# Tuning a minibinder against a DUF2508 protein

The surface this binder covers is formed by two helices and their connecting loop on a DUF2508 domain-containing protein from Eubacteriaceae. It mixes hydrophobic side chains with mostly acidic charged ones.

Target sequence: MKMTEYIQESNGIENRKKQWKEVLKTISKKTAEQLERERIRQEEKDFVQLINQAKEDWKNAQIYFEEVTDPDLIELAIYQMEAAKVFYMYLLKEAKRKGISA

Starting binder, 78 residues: SHLEIAAAYARKARDMTTPEELRQFKKALFPVVMFVLTHPGGEPTKQEVRDKIQKVIDDNGGIAPAVRKQLLELKAKV

Predicted complex (target, then binder):
């Protein structure tokens, strides 16, 4: 083997190692980016579910007020409606601040 | 607050002598509570609440005198 051929073979091997390293970096970066997008998507879904539950709780508090017949429970029903509304409105403000469509 | 006043008058529902008076009082009180809770920009002014209570009284002309009295007392307390 001529010295020139050995140098050319050594350079070819080193170039293939460089290409392989770049492929592995790209795969690792794409995997990390995909996991981060999935994490963000799951957090947004969880927050939207919390908003939907708070909306339902407020609706249920309104229904409870309409159905209650015990005078001693009417006051409770009013405060429950207030609390449910306050929490729902808070979550809507947080969604807007976070850029989450709900 | 206006909700605390409405809640105090809900406790006065015990003074209703019949189930029908209680039902009428709750039916009239609900739109007042919802007006306060859903008012744009936060709590309404005292005059806005008084006007809402009066509108509810006017819209429910067939309510018992005891119910009308309690709604007028609520309006005066605002």
């Amino acid at each position: 083997m001529k010295m020139t051929e050995y140098i050319q073979e050594s350079n070819g091997i080193e170039n293939r190692k460089k290409q392989w390293k770049e492929v592995l970096k790209t795969i690792s970066k794409k995997t990390a980016e995909q996991l981060e997008r999935e994490r963000i998507r799951q957090e947004e879904k969880d927050f939207v579910q919390l908003i939907n539950q708070a909306k339902e709780d407020w609706k249920n508090a309104q229904i409870y007020f309409e159905e209650v017949t015990d005078p001693d429970l009417i006051e409770l029903a009013i405060y429950q409606m207030e609390a449910a509304k306050v929490f729902y409105m808070y979550l809507l403000k947080e969604a807007k601040r976070k850029g989450i469509s709900a | 607050s206006h909700l605390e006043i409405a809640a105090a008058y809900a406790r006065k529902a015990r003074d209703m002598t019949t189930p029908e008076e209680l039902r009428q009082f709750k039916k009239a009180l609900f739109p007042v509570v919802m007006f306060v809770l859903t008012h744009p920009g936060g709590e309404p002014t005292k005059q806005e609440v008084r006007d809402k209570i009066q509108k509810v009284i006017d819209d429910n002309g067939g309510i018992a005198p005891a119910v009308r009295k309690q709604l007028l007392e609520l309006k005066a307390k605002v």

The binder's first helix lies along target Ile74, Glu75, Tyr79 and Glu82, while its second reaches from target Pro71 across Phe65 to Trp58. All structures and binding changes here are computational predictions, unconfirmed by measurement. Each candidate makes substitutions in the baseline, the best binder so far.

## 1. A10P/K26F/F30T/M34Q

Versus the starting baseline, A10P/K26F/F30T/M34Q is predicted to bind far worse. No reliable complex emerges. Binder Lys26 originally hydrogen-bonds to the backbone of target Glu66 and Val68, which a phenylalanine side chain cannot do. Proline may also distort helix 1.

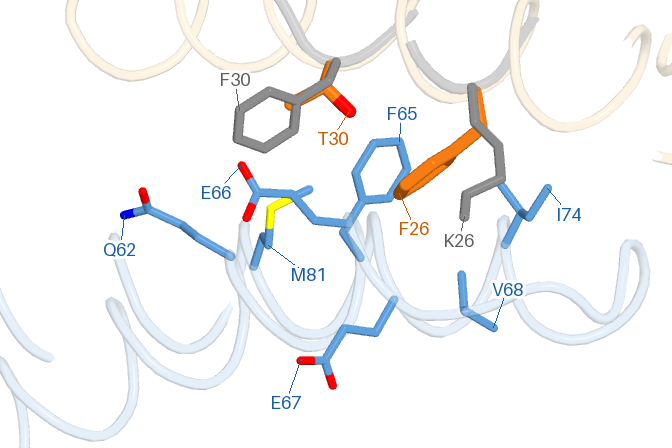
K26F/F30T overlaid on the baseline pose near target Phe65 and Val68, with old side chains gray, new ones orange and target residues blue. The close-ups each come from a single predicted structure, whose polar contacts are dashed; the discussion ignores those that don't recur across predictions.

## 2. L3F/A28G/F30I

Engineered into the baseline, L3F/A28G/F30I tightens predicted binding. Binder Phe3 adds target Tyr79 to its contact with Glu82, while Ile30 keeps target Phe65 and Glu66 but loses Gln62. Binder Gly28 has no steady partner. Added aromatic packing may help, though no substitution is tested alone. This becomes the baseline.

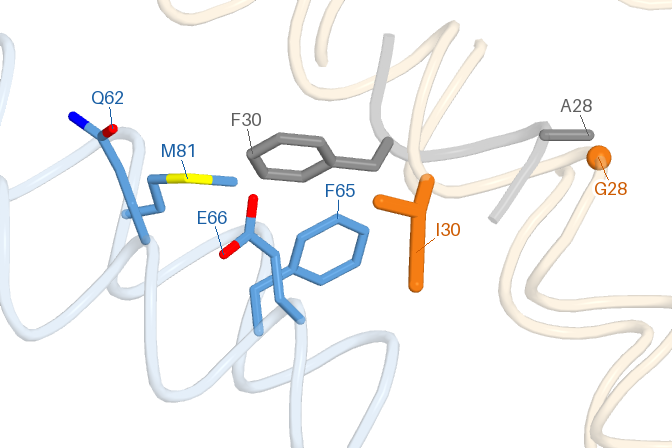
F30I/A28G, with target Gln62, Phe65, Glu66 and Met81.

## 3. A13W/K26F/L37S

Relative to the baseline, A13W/K26F/L37S seems to strongly disfavor complex formation in the prediction. Its placement is uncertain, but tryptophan may crowd target Pro71, Phe26 forfeits the binder's hydrogen bond to target Val68, and serine offers target Met81 little to pack against.

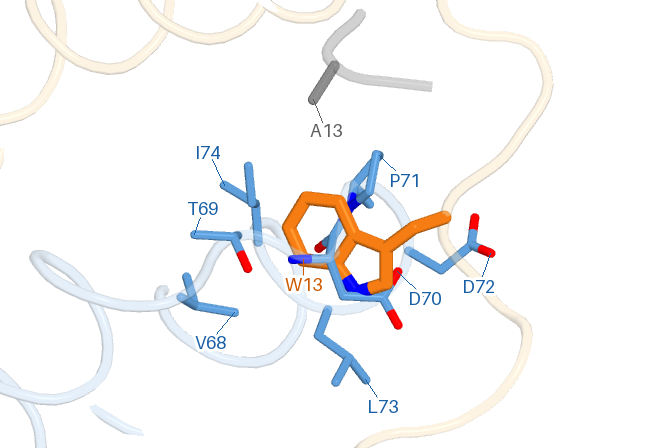
A13W overlaid on the baseline pose near target Pro71 and Ile74.

## 4. F3V/L29R/V33A/V36H

The F3V/L29R/V33A/V36H candidate, built from the baseline, is predicted to be much the weaker binder. It finds no convincing fit. Shrinking binder Phe3 and Val33 probably removes packing against target Tyr79 and Ile78, while arginine brings charge beside the target's hydrophobic Phe65.

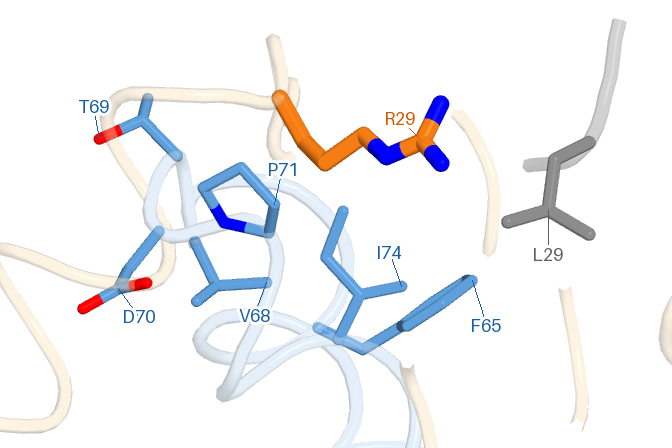
L29R overlaid on the baseline pose near target Phe65 and Ile74.

## 5. A6L/M16F/I30F

The predicted affinity conferred by A6L/M16F/I30F exceeds that of the baseline. Restored binder Phe30 spans target Gln62, Phe65 and Met81, a broad patch that plausibly suits a flat ring. Binder Leu6 only grazes target Ile78, and binder Phe16 makes no lasting contact, though either could help indirectly. All three carry forward.

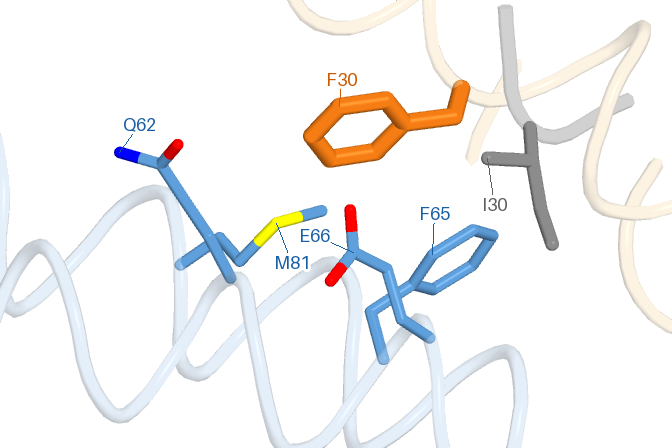
I30F beside target Gln62, Phe65 and Met81.

## 6. A7H/A13L/F30V

Versus the baseline, A7H/A13L/F30V is expected to bind far worse. Without a dependable pose, the old contacts suggest why: larger residues replace binder alanines lying against target Tyr79 and Pro71, and valine probably cannot cover the patch around target Phe65.

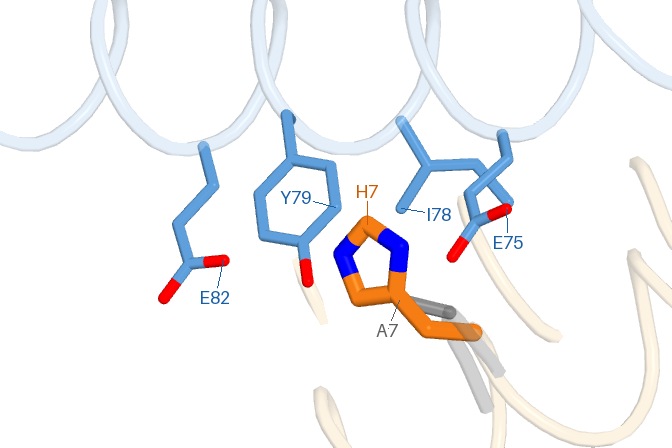
A7H near target Glu75, Ile78 and Tyr79.

## 7. A8L/R11Y/R14A/L37Y

Introduced into the baseline, A8L/R11Y/R14A/L37Y greatly loosens predicted binding. The complex is unresolved. Binder Arg11 and Arg14 supplied salt bridges to target Glu75 and Asp72, and neither replacement is charged. Tyrosine may also fit poorly where binder Leu37 met target Met81.

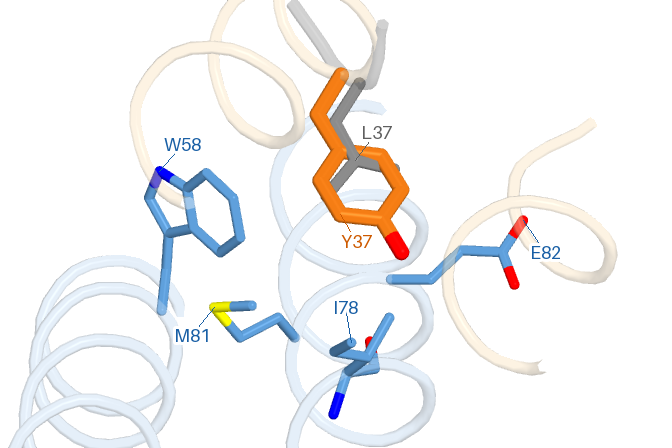
L37Y overlaid on the baseline pose near target Trp58 and Met81.

## 8. L22Y/K26Y/F30L/M34V

Relative to the baseline, L22Y/K26Y/F30L/M34V is predicted to sharply disfavor complex formation. No trustworthy arrangement appears. Binder Lys26 had hydrogen bonds to the backbone of target Phe65, Glu66 and Val68, a network tyrosine is unlikely to reproduce. Smaller residues at binder positions 30 and 34 may also thin the packing around target Gln62.

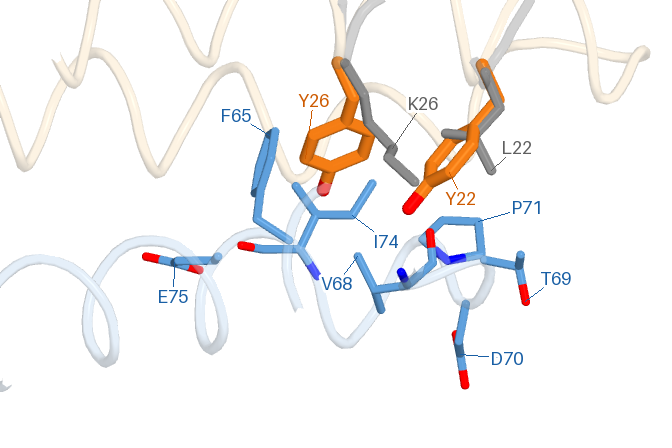
K26Y/L22Y overlaid on the baseline pose near target Phe65, Val68 and Pro71.

## 9. A7E/R11I/A13Y

Built from the baseline, A7E/R11I/A13Y is computed to be a far weaker binder. Its new contacts cannot be read reliably. Removing binder Arg11's salt bridge to target Glu75 while adding glutamate probably mismatches this acidic surface, and tyrosine may crowd target Pro71.

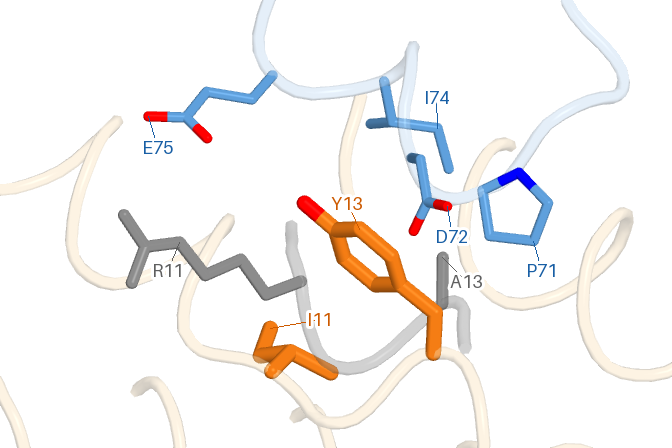
A13Y/R11I near target Pro71, Asp72 and Glu75.

## 10. F3L/R14D/D15L/P31A

The modelled affinity conferred by F3L/R14D/D15L/P31A surpasses the baseline's. Binder Leu3 gives up target Tyr79, and binder position 14 trades its salt bridge with target Asp72 for packing against Pro71. Binder Leu15 and Ala31 make no steady contact.

Elsewhere, binder Ala7 and Leu29 gain target Ile78, and binder Met34 gains target Met81. This hydrophobic packing may outweigh the losses. All four substitutions enter the baseline.

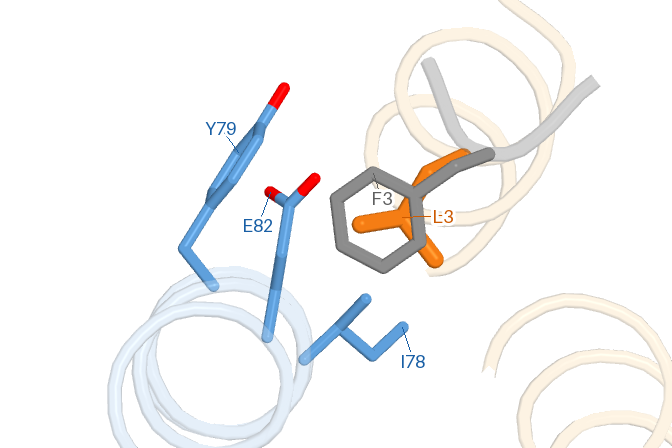
F3L beside target Ile78, Tyr79 and Glu82.

## 11. A7R/F30L/L37R

Versus the baseline, A7R/F30L/L37R is predicted to bind worse. Both new arginines form salt bridges with target Glu82. However, binder position 37 loses target Trp58, Met81 and Lys85, position 30 loses target Gln62, and binder Arg11 loses its bridge to target Glu75. The new charge pairs apparently do not repay those losses.

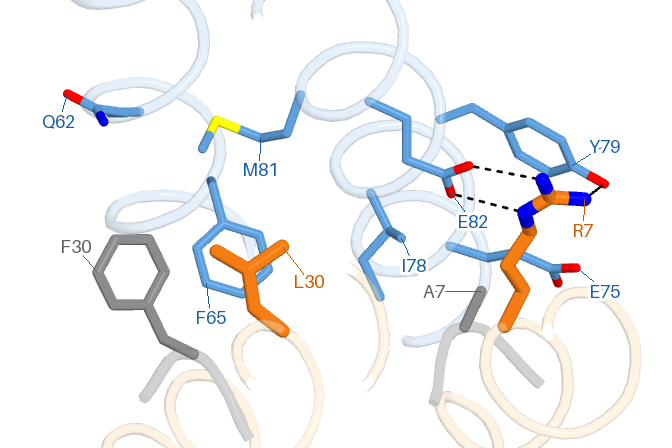
A7R/F30L with target Phe65, Tyr79, Met81 and Glu82.

## 12. A7V/D14R/F16M

Engineered into the baseline, A7V/D14R/F16M loosens predicted binding. Yet binder Val7 adds target Glu75, and binder Arg14 recovers the bridge to target Asp72. Binder Met16 has no steady partner, and Met34 slips off target Met81. These mixed contacts do not clearly explain the result.

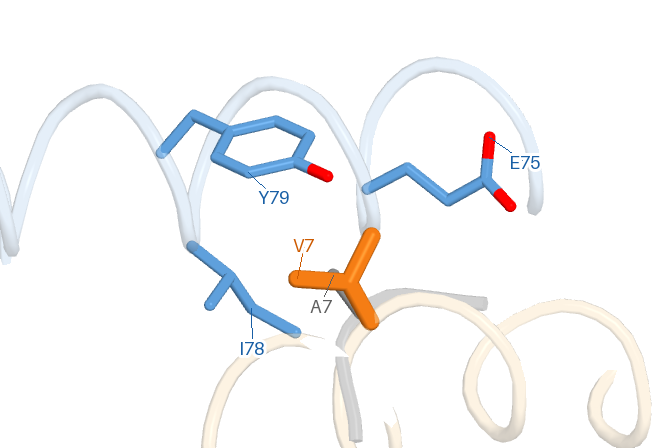
A7V beside target Glu75, Ile78 and Tyr79.

## 13. A7I/D14Y/D59E/G61P

Relative to the baseline, A7I/D14Y/D59E/G61P seems to disfavor the modelled complex. Binder Ile7 adds target Glu75 and binder Tyr14 hydrogen-bonds to target Asp72, but binder Leu29 leaves target Ile78. Bulk at position 7 may shift the packing, although binder positions 59 and 61, which lack steady contacts, could act through the fold.

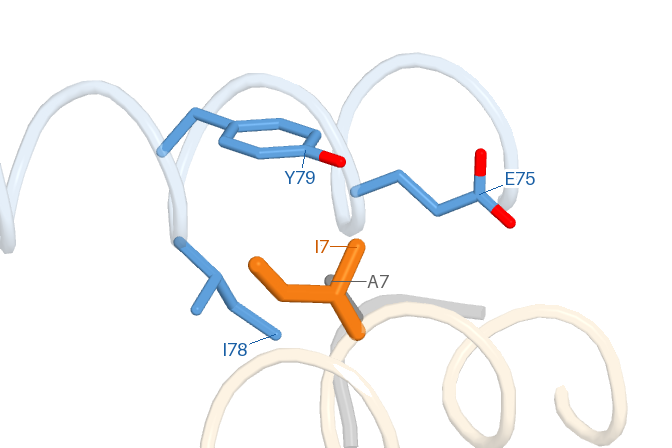
A7I beside target Glu75, Ile78 and Tyr79.

## 14. L3K/L6R/L29Y

The L3K/L6R/L29Y candidate, derived from the baseline, is expected to be a much weaker binder. Its position on the target is unclear. All three binder leucines touched target Ile78, Leu6 only lightly, so two charges and a bulky ring probably spoil that hydrophobic cluster.

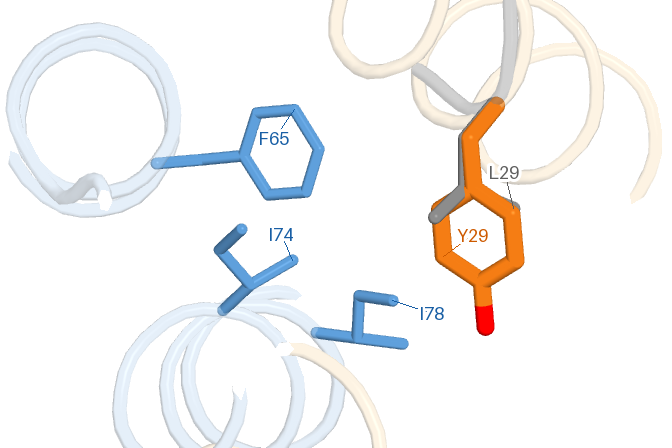
L29Y overlaid on the baseline pose near target Phe65, Ile74 and Ile78.

## 15. E4K/L6R/R11H/F30M

The computed affinity conferred by E4K/L6R/R11H/F30M trails far behind the baseline's. No credible pose results. Histidine is unlikely to keep binder Arg11's bridges to target Asp72 and Glu75, methionine offers target Phe65 no ring, and binder Arg6 again puts charge near target Ile78.

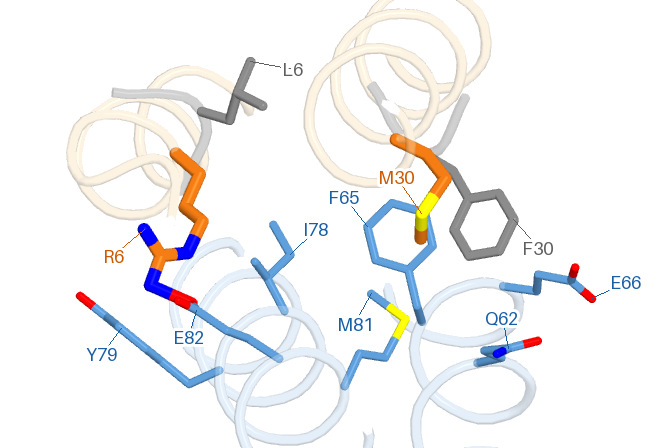
F30M/L6R with target Phe65, Ile78 and Met81.

## 16. A8H/R11Y/A13L

Versus the baseline, A8H/R11Y/A13L binds worse in the prediction. Binder Tyr11 replaces salt bridges to target Asp72 and Glu75 with hydrogen bonds and packing, plausibly a poorer match for two acids. Binder position 13 moves from target Pro71 to Ile74, while position 8 still only brushes target Glu75.

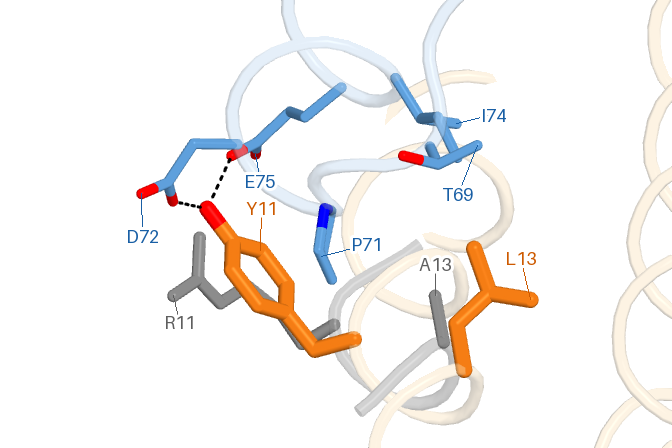
R11Y/A13L near target Pro71, Asp72, Ile74 and Glu75.

## 17. A13L/F30R/L37F

Introduced into the baseline, A13L/F30R/L37F greatly loosens predicted binding. The binder cannot be placed with confidence. Arginine probably suits target Phe65 and Met81 poorly, and the other two substitutions add bulk near target Pro71 and Trp58.

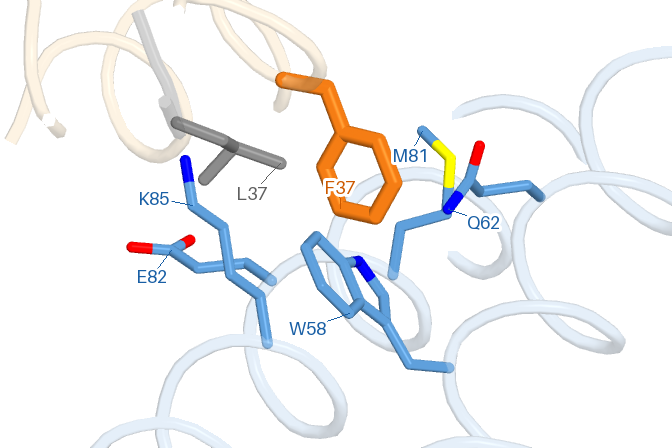
L37F near target Trp58, Met81 and Lys85.

## What the target wants

The best design is candidate 10, predicted to bind far better than the start. It carries A6L/R14D/D15L/M16F/A28G/P31A, with positions 3 and 30 back at their original residues.

Final sequence: SHLEILAAYARKADLFTTPEELRQFKKGLFAVVMFVLTHPGGEPTKQEVRDKIQKVIDDNGGIAPAVRKQLLELKAKV

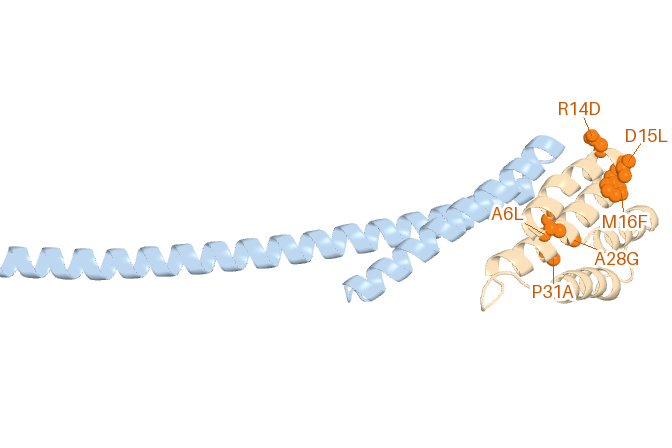
The final complex, with the target pale blue, the binder pale orange and side chains that differ from the start as orange spheres.

Because every candidate combines substitutions, preferences at single positions are inferences. The predictions favor a hydrophobic center, with binder Leu3, Leu29 and Val33 around target Ile78, binder Phe30 across target Phe65 and Met81, and binder Met34 and Leu37 against target Trp58 and Met81. Phenylalanine at position 3 and isoleucine at 30 also appear workable.

Around that center, they favor binder Lys26 donating hydrogen bonds to the target backbone near Val68, and binder Arg11 pairing with target Asp72 and Glu75. A salt bridge from binder position 14 seems dispensable. Small alanines suit binder positions 7 and 13, close against target Tyr79 and Pro71.

The predictions argue against enlarging those alanines, replacing binder Lys26 or Arg11, or putting charge into the hydrophobic center, even when it creates a new salt bridge.